# Editing a minibinder against a MaoC-like protein

The target is a bacterial MaoC-like domain-containing protein. Its site combines a helical surface, a neighboring stretch of beta strand and a few loop residues.

Target sequence: MKVGQRLPDLVRTVTLTDMVAYGGATWDSHRLHYDPSFAVSAGMERPVVDGQMLGALFGEQLTRCLEKGQWISRLFFRNTAPTYANETVVCEAEVIGVDDGLTVIRLRASVGNRLVVAAAGAELSTTAM

The starting design is a 63-residue minibinder: SSEAVATAESLARQIIHILRKPRPDWETVGNLLGALAGLLIRHPDSKRIQKAMRDVIAELKKQ

Computed backbone of the complex, before any changes:
């Protein structure tokens, strides 16, 4: 990998079904993430995607792009705006540093022109195995 | 699919590698575990993805 390289985007429509199944698999079944009436009563347009699902998308994206011997040594993010059920998320990754077995990645996620994750990053380490 | 299986097996190896470090980065473990869970949900009948998750769970129990 080299500085300025864009890694392949991950494009995912996060369906309400995926959100319900994810809540079950992670034992996080908050009504905000699956109940339309509850979401509206809480001031949201529709059920909100669990923020952890966005970290999961980045983890999947980067894992598909790893070079031999690379592993994700750090992956962090902060949600900037809500992502709603059935929206299509585009995850973008750019190499911003390469030094001595460490690759630094800048991550972003958007729905159309709306940044849902504006500040995220990862470190890819190379281990002699 | 074969790509989903390869991704799940890579995620499992990465998570296990992180968990064996003296101070695991739990935020990273959580994000990668979320990715593996998502693959399992989308491929519920895949024996290899099921095994990848079982291997991670076995390592977590050692913690």
């Amino acid at each position: 990998m080299k500085v300025g390289q864009r890694l392949p985007d991950l494009v995912r429509t996060v369906t309400l079904t995926d959100m319900v199944a994810y809540g079950g698999a992670t034992w996080d079944s908050h009504r905000l993430h699956y109940d339309p009436s509850f979401a509206v009563s809480a001031g949201m347009e529709r059920p909100v995607v669990d923020g952890q699902m966005l970290g999961a998308l980045f983890g999947e994206q980067l894992t598909r792009c790893l070079e031999k011997g690379q592993w994700i040594s750090r992956l962090f993010f902060r949600n900037t705006a809500p992502t709603y059920a059935n929206e299509t998320v585009v995850c973008e990754a750019e190499v911003i540093g390469v030094d001595d077995g460490l690759t630094v990645i800048r991550l972003r996620a958007s729905v159309g022109n709306r940044l849902v994750v504006a500040a995220a990053g990862a470190e890819l380490s190379t281990t002699a195995m | 699919s074969s790509e989903a299986v390869a991704t799940a097996e890579s995620l499992a190896r990465q998570i296990i590698h992180i968990l064996r470090k003296p101070r695991p980065d739990w935020e990273t473990v959580g994000n990668l575990l979320g990715a593996l869970a998502g693959l399992l949900i989308r491929h519920p009948d895949s024996k290899r993805i099921q095994k990848a998750m079982r291997d991670v769970i076995a390592e977590l129990k050692k913690q």

The binder's first helix lies against target residues T63, R64 and W71. Its second runs from the target strand around I72 and L75, across G55 to E60, toward A21 and Y22. Every structure and outcome here is a computed prediction, with no experimental measurement behind it.

## 1. N31S

N31S, in the binder's second helix, gives a predicted gain over the starting design. Asparagine hydrogen bonds to target Q52 and the L75 backbone while touching G55, L75 and F77. Serine keeps the Q52 bond and stays against G55 and L75, but gives up the rest. Contacts thin out elsewhere too, so they don't explain the gain, though a smaller residue may sit more easily here. This variant becomes the current lead.

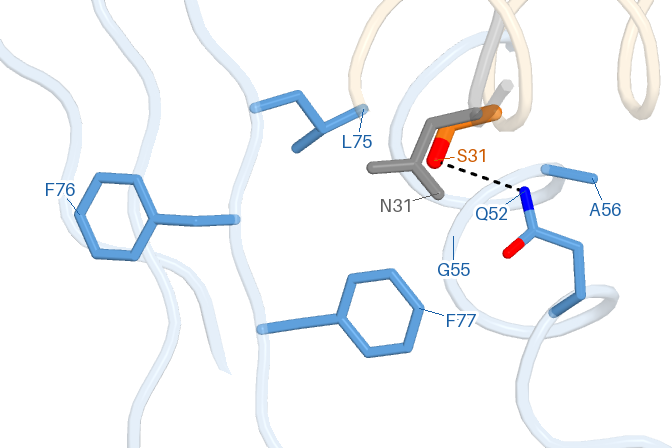
N31S near target Q52, G55, L75 and F77, with the old side chain in gray, the new one in orange and target residues in blue. The close-ups each come from a single predicted structure, whose polar contacts are dashed; only those that persist from model to model count as bonds in the text.

## 2. Q14Y

Q14Y, in the first helix, is predicted to destabilize the complex severely. Glutamine rests against target W71 and hydrogen bonds to T63 and the I72 backbone. With tyrosine, the binder cannot be placed reliably. A rigid ring probably cannot reproduce the amide's bonding geometry, and the edit is dropped.

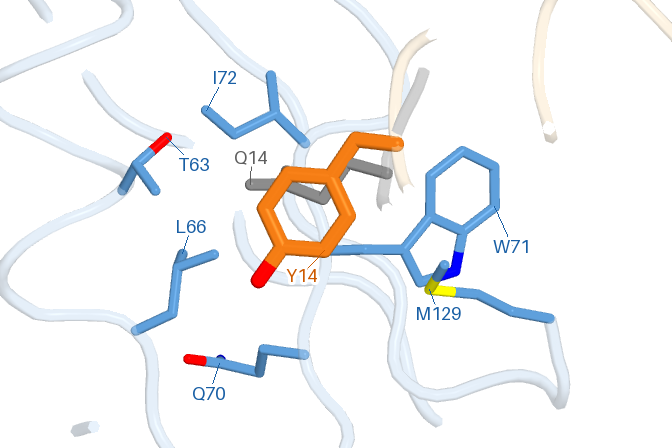
Q14Y beside target T63, L66, W71 and I72.

## 3. T7L

T7L, early in the first helix, leaves predicted binding about level. Threonine touches target T63 in the current lead, while the longer leucine also reaches E60 and R64. The wider contact brings no clear benefit, so the lead is unchanged.

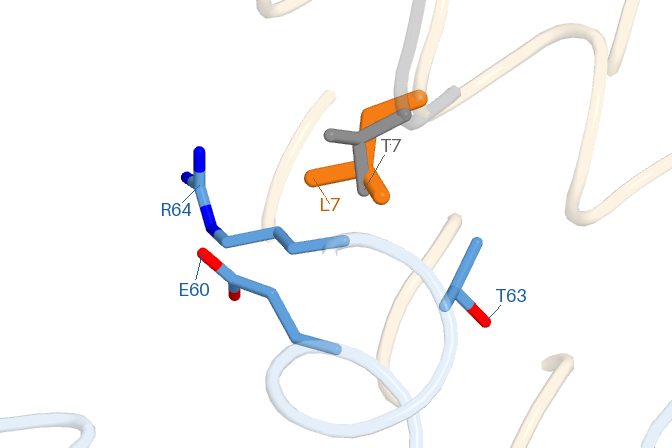
T7L beside target E60, T63 and R64.

## 4. T7L, K21R and W26L

Together, T7L, K21R and W26L are predicted to stabilize the complex. Leucine 7 again spreads across target E60, T63 and R64. In the binder's loop, arginine 21 leans on target W71 as lysine did, a familiar pairing of positive charge and aromatic ring. Position 26, in the second helix, makes no lasting target contact before or after.

Since T7L alone was neutral, the gain probably involves the other edits or the combination, but no single edit can take the credit. All three carry forward.

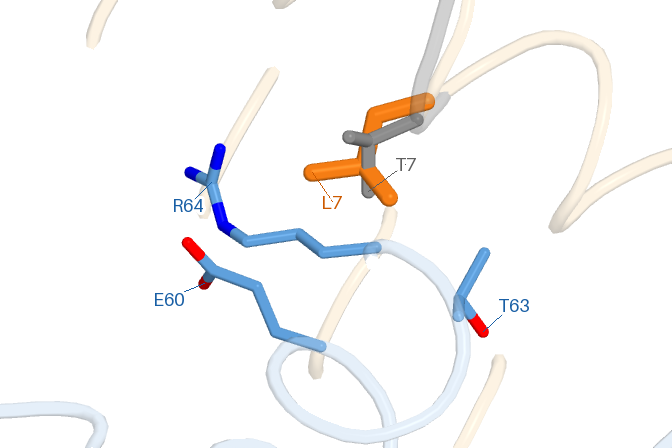
T7L, one of this variant's edits, with target E60, T63 and R64.

## 5. E27Q

With E27Q, in the second helix, the prediction hardly moves. Glutamate only grazes target Q52, and glutamine only brushes L75, F76 and F77. The negative charge seems dispensable at this peripheral position. The current lead keeps E27.

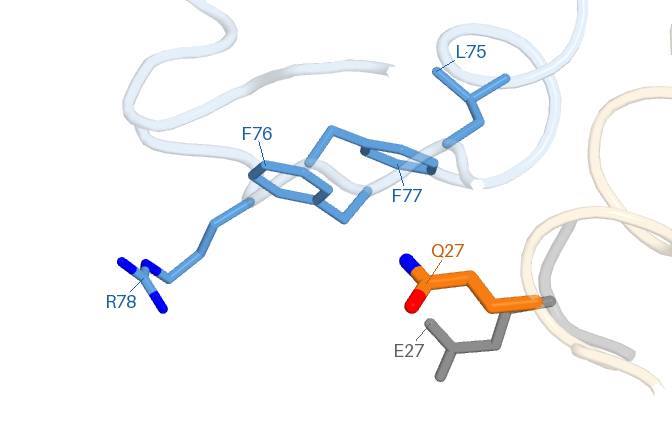
E27Q next to target L75, F76, F77 and R78.

## 6. A35Q

A35Q brings a large predicted loss. Alanine sits in the second helix, directly against target A56 and E60, and the glutamine variant finds no dependable binding arrangement. There is probably room for little more than a methyl group where these helices meet. Alanine stays.

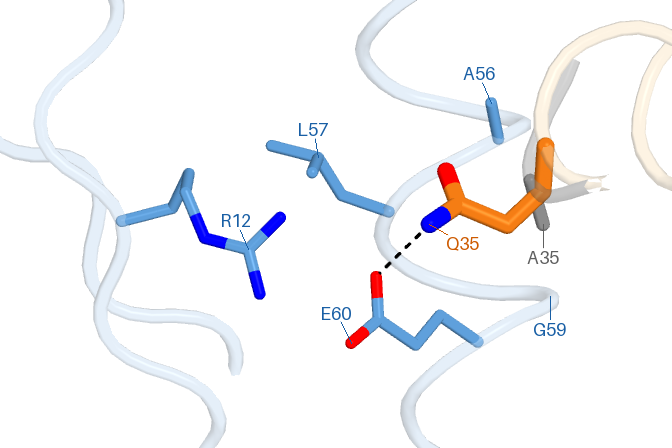
A35Q among target A56, L57, G59 and E60.

## 7. L7Y

For L7Y, the result is a predicted loss. Leucine spans target E60, T63 and R64, whereas tyrosine touches only R64, and a salt bridge between binder E3 and target R64 disappears. Threonine also made little contact here without penalty, so the ring's bulk is the likelier problem. The edit is discarded.

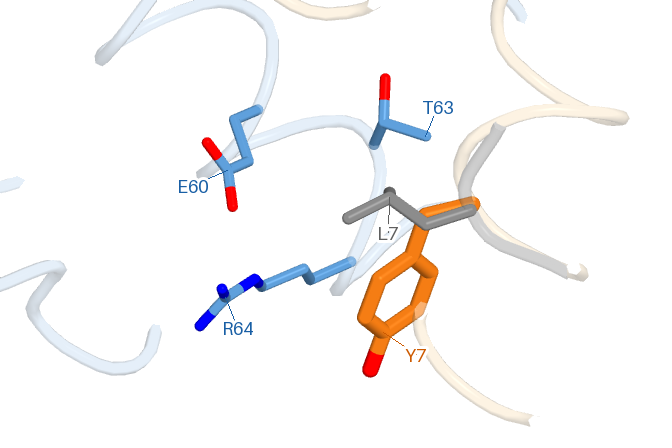
L7Y alongside target E60, T63 and R64.

## 8. T28E

T28E is predicted to destabilize the complex sharply. From the second helix, threonine nestles against target R74 and L75 and hydrogen bonds to the L75 backbone. Glutamate leaves the binder's placement uncertain. Although a nearby arginine might seem inviting, a long, charged side chain is probably a poor substitute for a compact hydroxyl beside the strand. The lead retains T28.

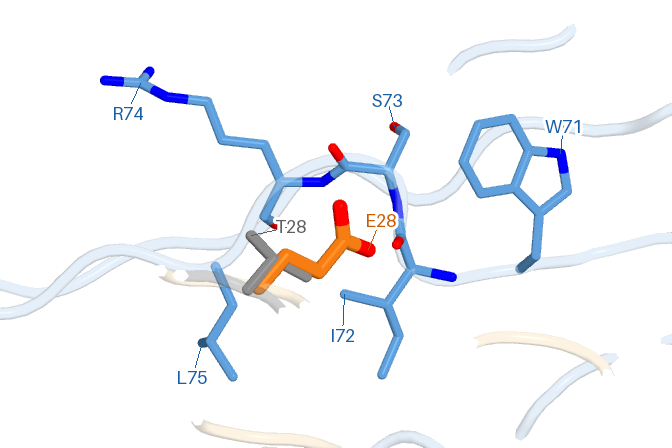
T28E laid onto the earlier design's pose, near target I72, R74 and L75.

## 9. S10N

S10N, in the first helix, produces no clear predicted gain or loss. Serine skims target T63 and L66, while asparagine makes fuller contact with T63. Either small polar residue appears acceptable, and the current lead stands.

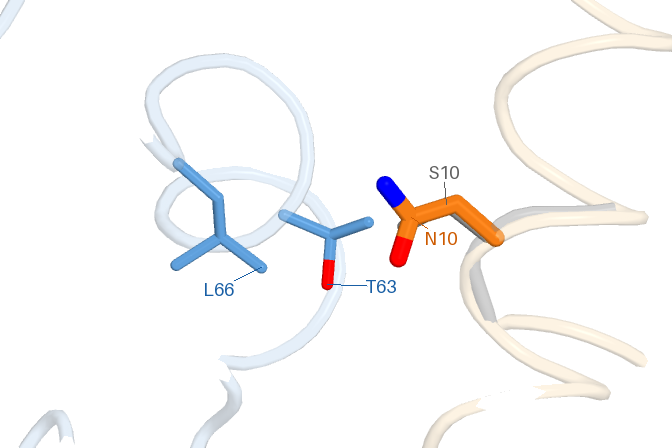
S10N near target T63 and L66.

## 10. A35R

The predicted loss from A35R is large. Alanine's close fit against target A56 and E60 gives way to a complex with no reliable arrangement. Arginine could in principle pair with E60, but the similar result with glutamine suggests that size matters more than charge. The edit is set aside.

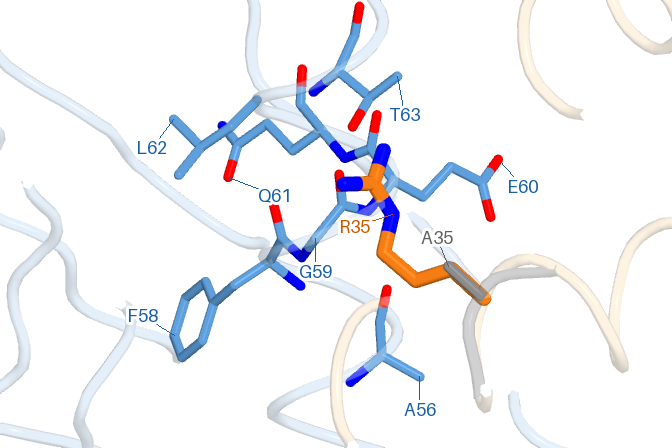
A35R overlaid on the earlier design's pose, with target A56, G59, E60 and T63.

## 11. R21F

R21F leaves the predicted stability of the complex essentially unchanged. Arginine and phenylalanine each lie against target W71 from the binder's loop. Both offer a flat group to the tryptophan ring, so a positive charge seems unnecessary. The current lead keeps arginine.

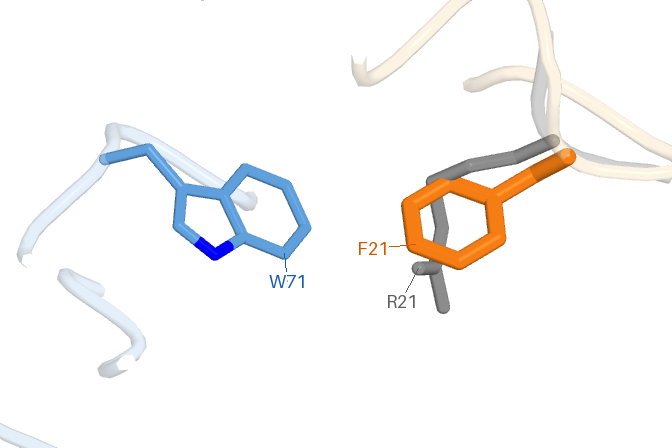
R21F beside target W71.

## 12. H17E

H17E, in the first helix, is predicted to destabilize the complex. Histidine and glutamate both touch target W71, so the difference probably lies in chemistry. An imidazole ring can interact favorably with tryptophan, whose electron-rich face is a poor partner for a carboxylate. H17 remains.

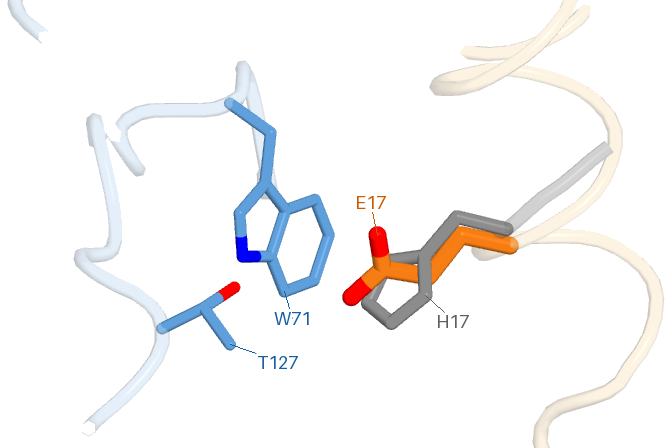
H17E with target W71 and T127.

## 13. R42W

R42W, late in the second helix, leads to a large predicted loss. Arginine forms a salt bridge with target E60, despite lying near the positive charges of R12 and R64. Tryptophan instead touches R12, D18, M53 and L57 and hydrogen bonds to D18.

Elsewhere, binder A37 and I41 gain contact with target Y22, while binder L7 leaves E60 and binder L32 leaves G59. The new contacts apparently cannot make up for the lost salt bridge and the altered fit. The lead is unchanged.

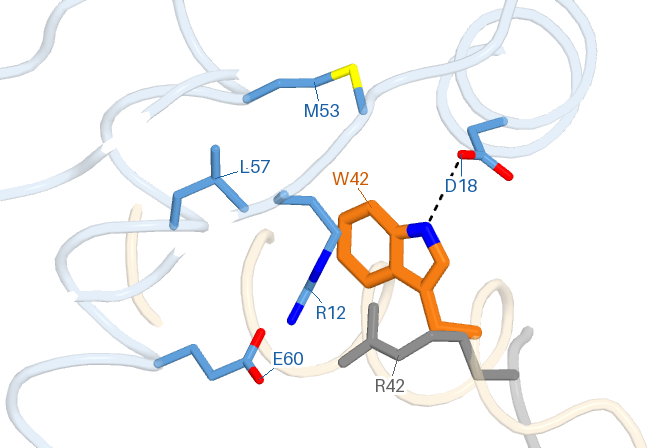
R42W among target R12, D18, M53, L57 and E60.

## 14. Q14M, I18P and A35K

Combining Q14M, I18P and A35K is predicted to destabilize the complex severely, and no trustworthy arrangement emerges. Methionine cannot make Q14's hydrogen bonds to target T63 and I72. Proline replaces an isoleucine touching target W71 and may distort the first helix. Lysine puts a long chain where alanine met target A56 and E60. Any of these could be responsible, and none is kept.

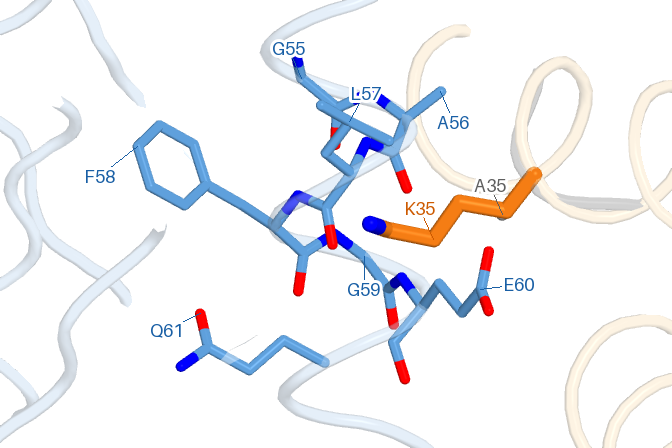
A35K, one of this variant's edits, laid onto the earlier design's pose near target A56, G59 and E60.

## 15. G30R

G30R, in the second helix, yields a predicted gain. Glycine scarcely reaches target Q52, whereas arginine lies against it, although binder T28 loses its contact with target R74. The added side chain may help by covering Q52, and replacing flexible glycine may also steady the helix. This variant becomes the current lead.

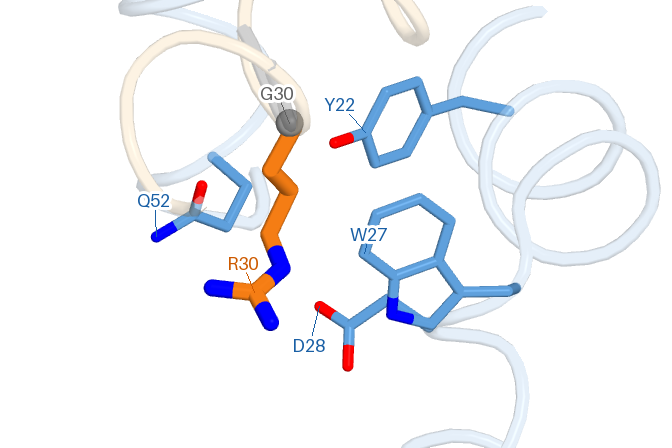
G30R near target Y22, W27, D28 and Q52.

## 16. Q14Y

On the updated lead, Q14Y again gives a large predicted loss. This time tyrosine can be placed, touching target L66, W71 and M129, but glutamine's hydrogen bonds to T63 and the I72 backbone are gone. Those bonds appear to be worth more than the added hydrophobic contact. Glutamine stays.

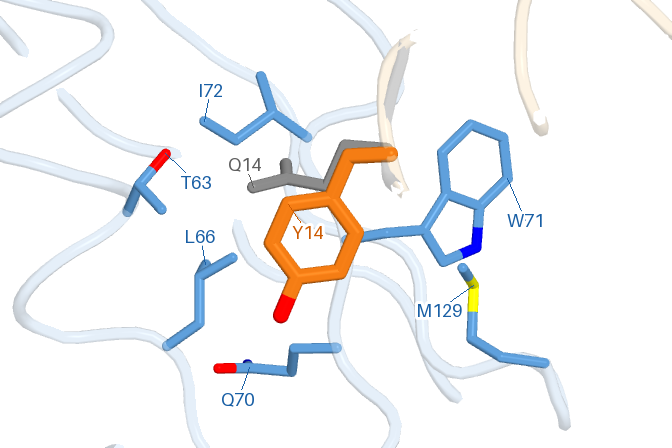
Q14Y with target T63, L66, W71, I72 and M129.

## 17. L7T

Restoring threonine with L7T makes little difference to predicted binding. Leucine's reach across target E60, T63 and R64 shrinks to T63 alone. As in variant 3, the two residues look interchangeable, and the current lead keeps leucine.

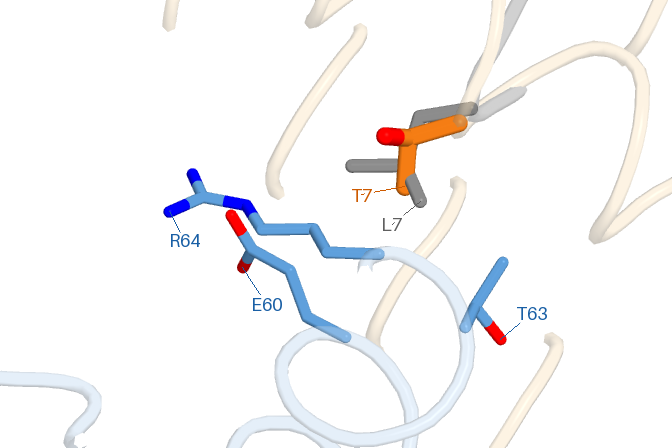
L7T beside target E60, T63 and R64.

## The resulting design

Variant 15 is the best overall, carrying T7L, K21R, W26L, G30R and N31S. It shows a large predicted gain over the start, and its interface is modelled with confidence.

Final sequence: SSEAVALAESLARQIIHILRRPRPDLETVRSLLGALAGLLIRHPDSKRIQKAMRDVIAELKKQ

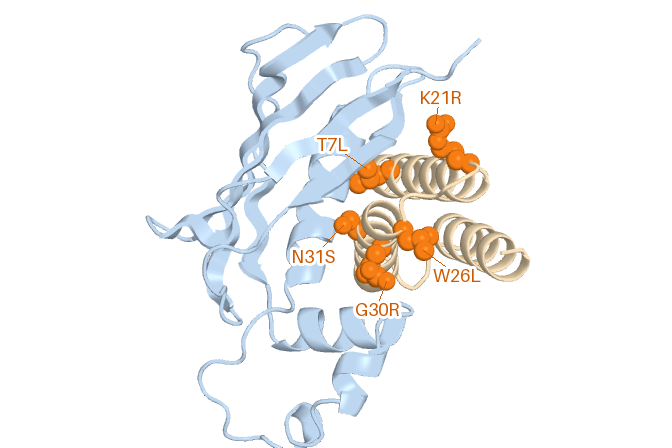
The final complex, with the target in pale blue, the binder in pale orange and side chains that differ from the start as orange spheres.

## What this target wants

The predictions favor compact polar anchors along the target's strand. Binder Q14 hydrogen bonds to target T63 and the I72 backbone, and binder T28 to the L75 backbone. Target W71 is met by binder H17, I18 and position 21, with histidine preferred to glutamate at 17 and either arginine or phenylalanine accepted at 21.

Where the second helix crosses target G55 to E60, small residues are favored: serine at binder position 31 and alanine at 35. Arginine suits position 30, beside target Q52, and position 42, where it pairs with target E60. Binder L11, L32 and I41 add hydrophobic contact, though they were never varied. Positions 7, 10 and 27 tolerate modest changes.

The predictions argue against long side chains at 35, glutamate at 17 or 28, tyrosine at 7 or 14, and tryptophan at 42. Extra contact is no guarantee of a predicted gain, especially when it costs a well-placed hydrogen bond or salt bridge.